Designing a nanobody against Mobilization protein

The target was Mobilization protein: MDIELLHIKCKESTRKAFNEYKRQVDVRLFPFDKGLHENLKAQMFQDIGMSVTKYFVNNYSLSLEQLKYLDNTLNEYKMLAGKTADNYSKRHFNI

The starting nanobody, numbered sequentially rather than by an antibody scheme, was: EVQLVESGGGLVEAGGSLRLSCVASGLTISDFSMAWFRQVPGQEREFVSHINWDGSFTYYADSVKGRFTISRDNAKNAMYLQMNELKPDDTAVYYCAAWGVGEDSVDEDDEYDFWGQGTQVTVSS

Here is the predicted structure of the unmutated complex.
Amino acid sequence: MDIELLHIKCKESTRKAFNEYKRQVDVRLFPFDKGLHENLKAQMFQDIGMSVTKYFVNNYSLSLEQLKYLDNTLNEYKMLAGKTADNYSKRHFNI
Amino acid sequence: EVQLVESGGGLVEAGGSLRLSCVASGLTISDFSMAWFRQVPGQEREFVSHINWDGSFTYYADSVKGRFTISRDNAKNAMYLQMNELKPDDTAVYYCAAWGVGEDSVDEDDEYDFWGQGTQVTVSS
Repeated sequence: MDIELLHIKCKESTRKAFNEYKRQVDVRLFPFDKGLHENLKAQMFQDIGMSVTKYFVNNYSLSLEQLKYLDNTLNEYKMLAGKTADNYSKRHFNI
Repeated sequence: EVQLVESGGGLVEAGGSLRLSCVASGLTISDFSMAWFRQVPGQEREFVSHINWDGSFTYYADSVKGRFTISRDNAKNAMYLQMNELKPDDTAVYYCAAWGVGEDSVDEDDEYDFWGQGTQVTVSS
């Protein structure tokens, strides 16, 4: 498994997922609240996980140890996305 | 300004040991997962080892398992690579890298990926 490619794909998916989060938050005409924020974060996490996992499972034969590394790496980028969304929500909407 | 500075490289005989350090400034490494990579001129950069932000998960390339140990000391804002049983094939420039899982925003692509300048390790036979 190409480790640098894994991080490239994770960064691409994280950026796409956060841009979609921003788009949905920014187009709302009415109060953006904590419930919607958490739902949009959950969508980001699912989108990051699905896109990267499908790519690597479809293109590589992964050992159990490599699957653990993939899963750990995905969790790292999900945490980054979540912290970024939390900061965005606080700065722009004070929630 | 964020800087990652590697040190501890040098010339060592085969079978010997070196300890690399990566000291960060401008960022708090407890918010970051970190890794070591290495590169021989004319070859693709090779992954060596990874440690996540709290040290709870480590991962090693097959070529270094059992010989290298990654660690972190968040109080010193530093990451280390203990390299034992060194072989001539370990000769390379070693880089530390940090991936942001911290509080920083996703404003620019560069904030996901910080790299040091590298330290040369040369293993003589």

All structures and binding outcomes described here were computed, and none was measured.

W53I+E111F, compared with the starting design, was predicted to enhance affinity for the target. In CDR2, W53 had rested against target E76 and M79, whereas I53 lay against E76 and L80 and made a backbone hydrogen bond to E76. In CDR3, E111 had lacked a steady partner, but F111 reached target T14 and T84. Binder S105 also gained hydrogen bonds to target T84 and N87, although those from binder H50 to target E76 and binder W99 to target H7 disappeared. Covering more nonpolar helix surface probably helped, but neither swap could be credited alone. This variant became the template, the design on which further swaps were made.

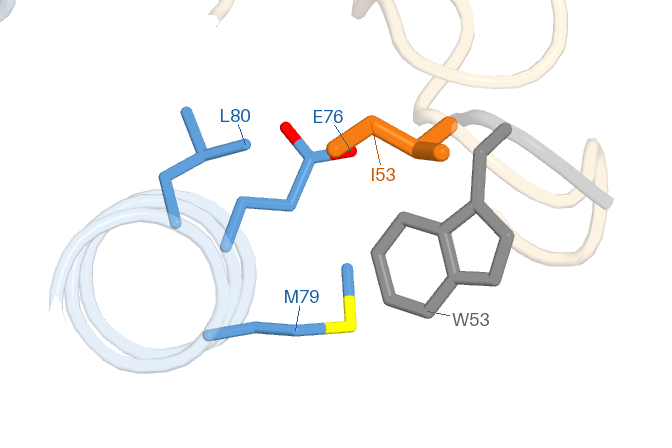
W53I beside target E76, M79 and L80, with the old side chain in gray, the new one in orange and target residues in blue. Dashes in these pictures mark polar contacts in a single prediction; only those that persist from model to model count as bonds in the text.

As a variant of the template, Y59L was a weaker binder in the prediction. The CDR2 tyrosine had lain against target E65 and Y69. The leucine variant could not be placed reliably on the target, so its contacts were unknown, but a shorter, branched side chain may have been a poor substitute for the broad ring. The template kept Y59.

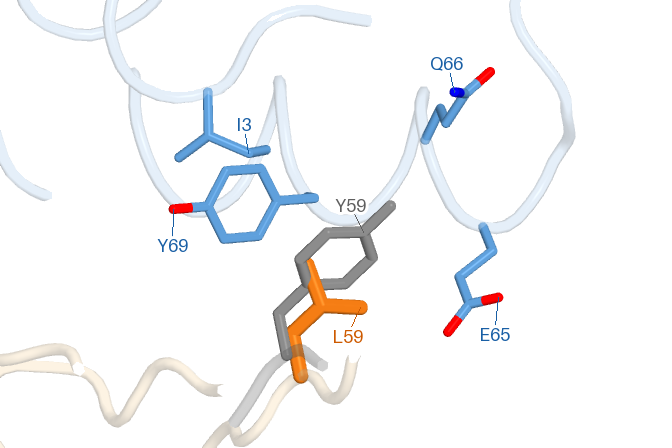
Y59L with target I3, E65, Q66 and Y69.

The modelled interaction between the target and the I53H variant suffered. Histidine touched target M79, giving up the isoleucine's contacts with E76 and L80. Farther away, binder E103, S105 and V106 lost contacts with target N87. Like the original tryptophan, histidine met M79 rather than L80, suggesting that a compact aliphatic side chain fitted this spot better than a ring. I53 stayed.

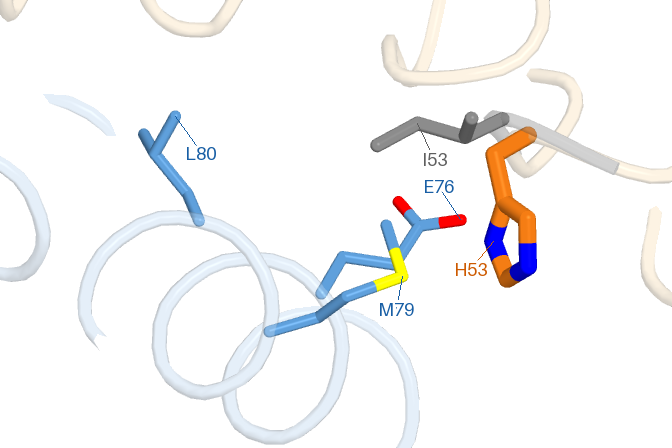
I53H with target E76, M79 and L80.

Against the template, G102P was predicted to make the nanobody a far better binder. This CDR3 position only grazed target K83, whether glycine or proline, so direct contact did not explain the gain. Nearby, binder S105 settled against target T84 and binder F111 gained a backbone hydrogen bond to target K11, while binder S33 lost its hydrogen bond to target E76. Proline restricts the backbone where glycine leaves it flexible, so it may have held the loop in a shape suited to binding. G102P joined the template.

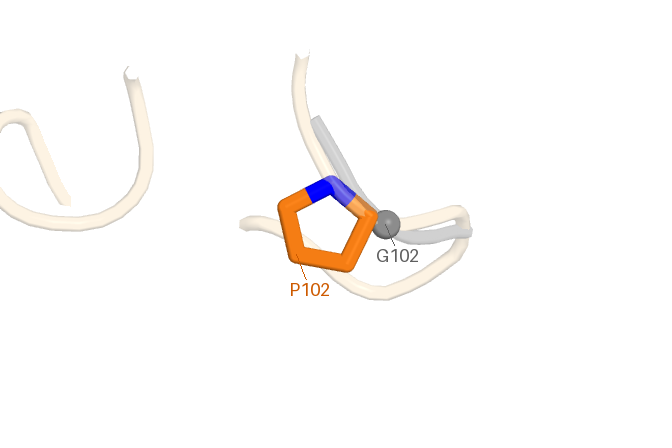
G102P in the binder, with no target residue near enough to draw.

N52R+G100D, compared with the updated template, was predicted to reduce affinity sharply. N52 in CDR2 had sat against target E76, and G100 in CDR3 had just brushed target L80. No trustworthy pose emerged for the variant. Arginine might seem a natural partner for glutamate, but it could have been too bulky here, or the aspartate could have put charge beside the leucine or strained the loop. Both swaps were dropped.

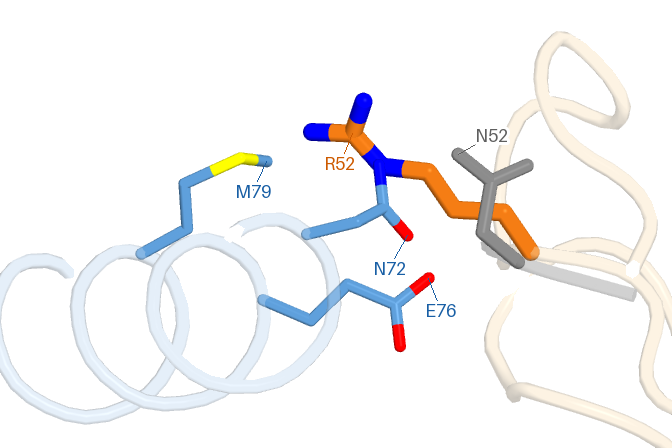
N52R with target N72, E76 and M79.

As a variant of the template, Y59R+E108Y was computed to be a much weaker binder. R59 stayed against target Y69 and formed a salt bridge with E65. In CDR3, E108 had contacted target R15 and N19 and paired with K22, whereas Y108 lay among T14, R15, F18, L80 and A81. Meanwhile, binder S105 lost its hold on target T84, and binder D31 lost a salt bridge to target K83. The attractive-looking new contacts apparently did not repay what was disturbed, though the swaps could not be judged separately. The template was unchanged.

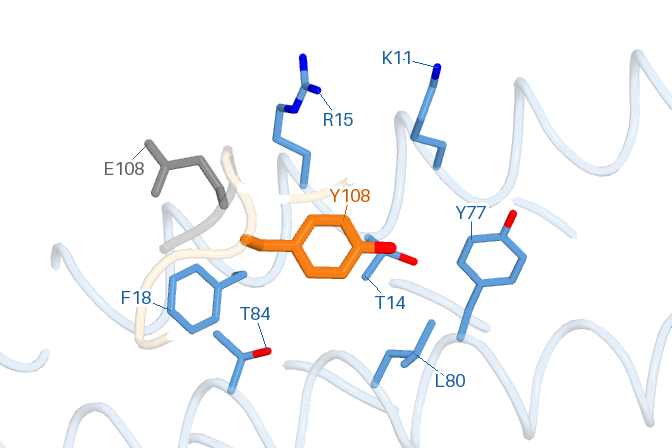
E108Y with target residues including T14, R15, F18 and L80.

The predicted interaction between the target and the Y59L+D109Y variant suffered badly. Along with the ring at position 59, the variant gave up the CDR3 aspartate that had formed a salt bridge with target R15. Its pose was too uncertain to interpret. Y59L had already been unfavorable alone on an earlier template, and removing a complementary charge plausibly added to the cost. Neither swap was kept.

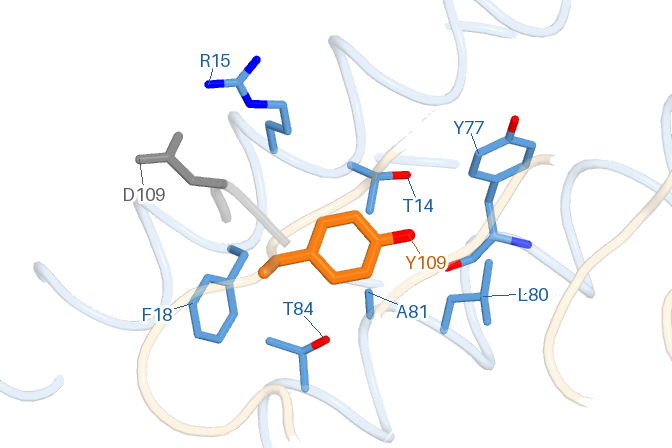
D109Y, with the variant laid onto the earlier design's pose, near target T14, R15, F18 and L80.

Against the template, S105R+F111S was predicted to leave the nanobody a far poorer binder. S105 had hydrogen-bonded to target T84 and N87, and F111 had covered a patch formed by target T14, R15, L80, A81 and T84. Neither replacement kept a steady contact, and binder I53 also came away from target L80. Serine was probably too small to cover the patch, and arginine may have been too large for the close polar fit at 105. The swaps were discarded.

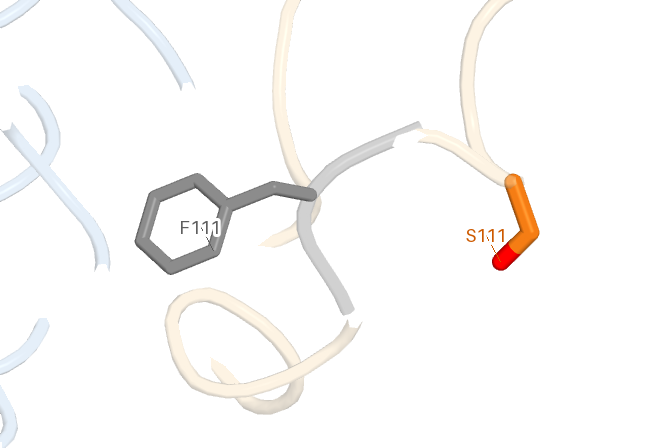
F111S, with the old binder laid onto the new pose and no target residue near enough to draw.

S33N+D107Y, compared with the template, was predicted to roughly preserve affinity. Position 33 in CDR1 only skimmed target E76 before and after. In CDR3, D107's salt bridge with target K22 gave way to a backbone hydrogen bond between Y107 and target R91. The pose shifted, bringing binder R45 and Y59 against target E4 and I3, respectively, while binder I53 left target E76. Gains and losses seemed to cancel, and the template stayed as it was.

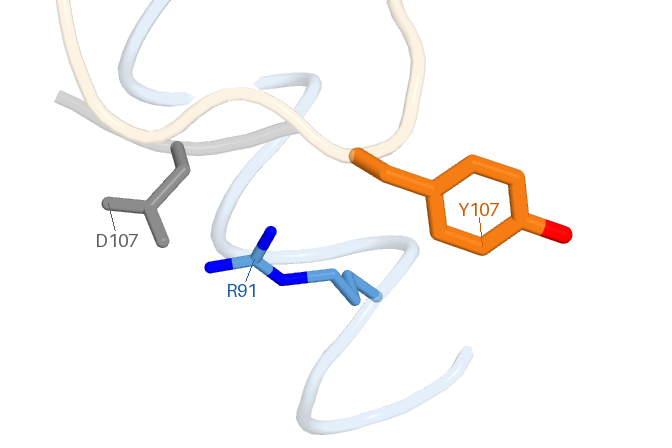
D107Y near target R91, with the old binder laid onto the new pose.

As a variant of the template, F111T was a much weaker binder in the model. Threonine made no lasting contact with the patch that phenylalanine had covered. The losses spread along the loop, as binder S105 left target T84 and binder V106 left target Y88. This swap isolated position 111 and suggested that its large hydrophobic ring anchored the surrounding CDR3. F111 was retained.

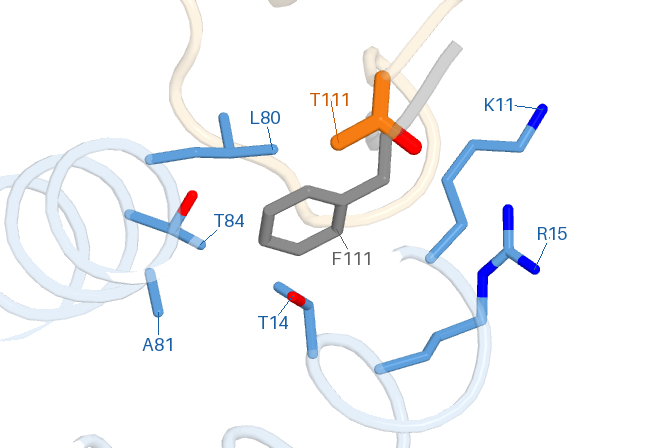
F111T with target K11, T14, R15, L80, A81 and T84.

The computed interaction between the target and the V106L+D107N variant suffered greatly. V106 in CDR3 had nestled against target N87, Y88 and R91, but leucine reached only R91. Neutral N107 lost the salt bridge to target K22, and binder S105 detached from target T84 and N87. Both swaps were chemically modest, yet together they appeared to unseat this stretch of loop. Since the bridge had been lost without net harm in S33N+D107Y, charge alone was an incomplete explanation. Neither swap was carried forward.

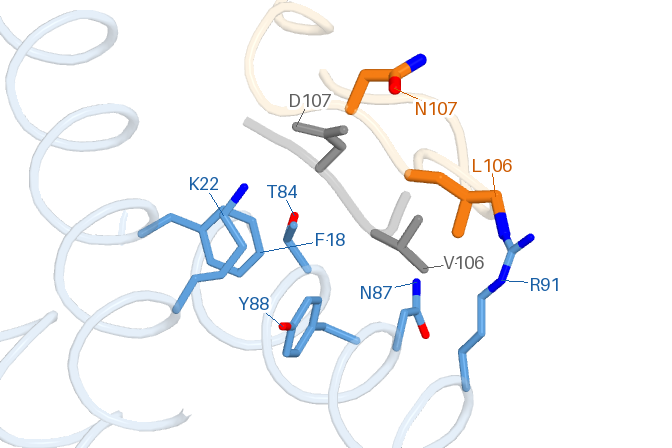
V106L+D107N with target F18, K22, T84, N87, Y88 and R91.

Against the template, S33E was predicted to leave the nanobody a much poorer binder. Serine had made only glancing contact with target E76, whereas the longer glutamate pressed against it and brought negative charges together. Repulsion was the likely cause, consistent with neutral asparagine having been tolerated here alongside D107Y. The template kept S33.

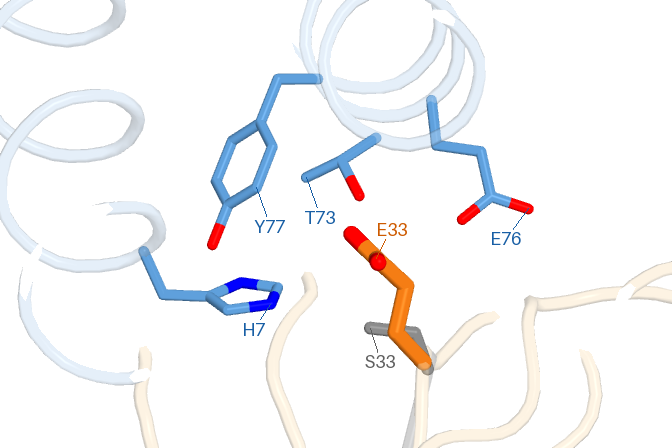
S33E with target H7, T73, E76 and Y77.

F57Y+Y112E, compared with the template, was predicted to enhance affinity. In CDR2, Y57 kept the phenylalanine's contacts with target Y69 and N72 and also reached K68. Position 112 in CDR3 only brushed target K11 as either residue, and binder F111 lost its backbone hydrogen bond to that lysine. The added hydroxyl may have suited the polar surroundings of K68, and glutamate may have offered a loose attraction to K11, but their contributions were not separated. Both swaps entered the template.

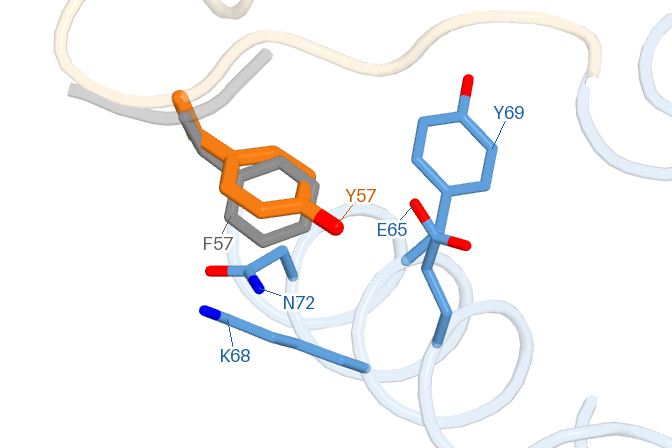
F57Y with target E65, K68, Y69 and N72.

As a variant of this new template, S105N+V106N was expected to be a far weaker binder. N105 merely grazed target T84, without the serine's hydrogen bonds, and N106 kept only a faint contact with target R91. The salt bridges from binder E103 to target K83 and binder D107 to target K22 also vanished. Asparagine can form hydrogen bonds, but it seemingly could not reproduce the fit of a small hydroxyl beside a branched nonpolar group. The variant was set aside.

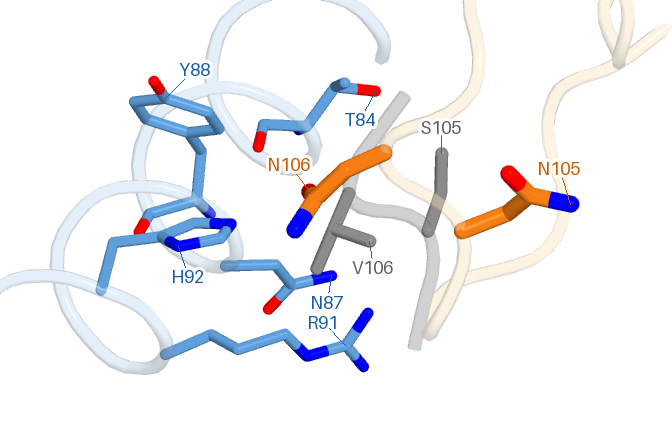
S105N+V106N with target T84, N87, Y88, R91 and H92.

The modelled interaction between the target and the P102D+V106Q variant suffered severely. D102 found no steady partner, even though the proline had been near target K83, and Q106 traded the valine's snug fit for a slight touch on target R91. Binder E103 and S105 lost hydrogen bonds to target N87 and T84, respectively. Losing the proline's stiffness, the valine's packing or both could have loosened the loop. The template remained in place.

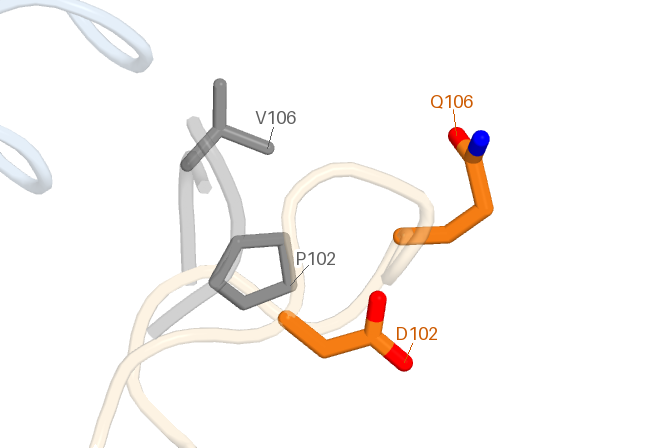
P102D+V106Q, with the old binder laid onto the new pose and no target residue near enough to draw.

Against the template, S105N+D107W was predicted to leave the nanobody a far poorer binder. N105 lost the serine's contacts with target T84 and N87. W107 gave up the salt bridge to target K22 and lay on T14, L80 and A81, the surface that binder F111 covered in the template. Binder E103 and V106 also lost contacts with target N87. The tryptophan may have competed for an occupied patch and distorted the loop, though S105N could also have been responsible. Neither swap was adopted.

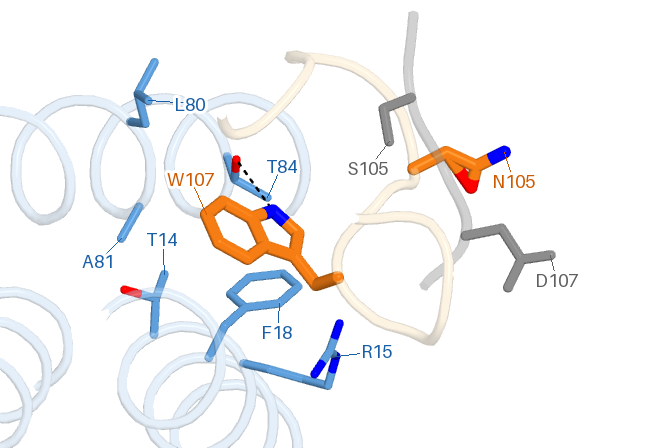
S105N+D107W, with the old binder laid onto the new pose, near target T14, R15, F18, L80, A81 and T84.

The best design overall carried W53I+F57Y+G102P+E111F+Y112E. It was predicted to bind far better than the starting nanobody, and its interface was modelled with confidence.

Its sequence was: EVQLVESGGGLVEAGGSLRLSCVASGLTISDFSMAWFRQVPGQEREFVSHINIDGSYTYYADSVKGRFTISRDNAKNAMYLQMNELKPDDTAVYYCAAWGVPEDSVDEDDFEDFWGQGTQVTVSS

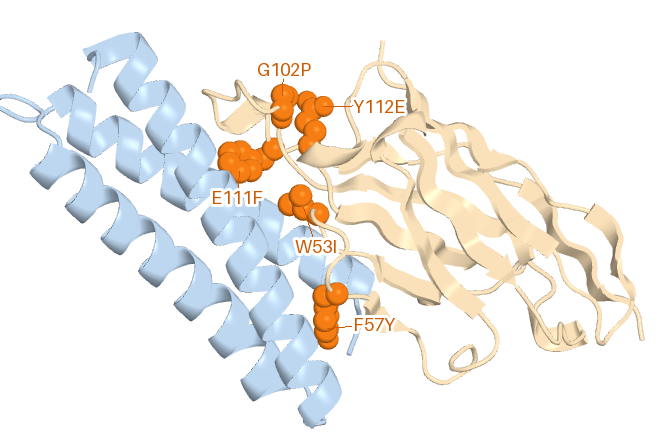
The whole final complex, with the target in pale blue, the binder in pale orange and side chains that differ from the start as orange spheres.

The predictions favored a binder whose CDR3 lay closely across the target's helices. That meant a large hydrophobic ring at binder position 111 over target T14, L80, A81 and T84, and proline at binder position 102, probably to set the loop's shape. They also favored a small hydroxyl at 105 facing target T84 and valine at 106 against target N87, Y88 and R91, although these positions were changed only in pairs. Around them, acidic binder residues at 103, 107, 108, 109 and 113 complemented target K83, K22, R15 and K11.

In CDR2, the predictions favored an aliphatic side chain at 53 against target E76 and L80, and aromatic rings at 57 and 59 around target Y69, with tyrosine at 57 supported only together with glutamate at 112. They disfavored a negative charge at binder position 33 beside target E76, small polar residues at 111, and bulkier replacements at 105 and 106. Variants that crowded another ring onto the patch already covered by binder F111 also fared poorly, so the predictions favored new contacts that left the rest of CDR3 seated.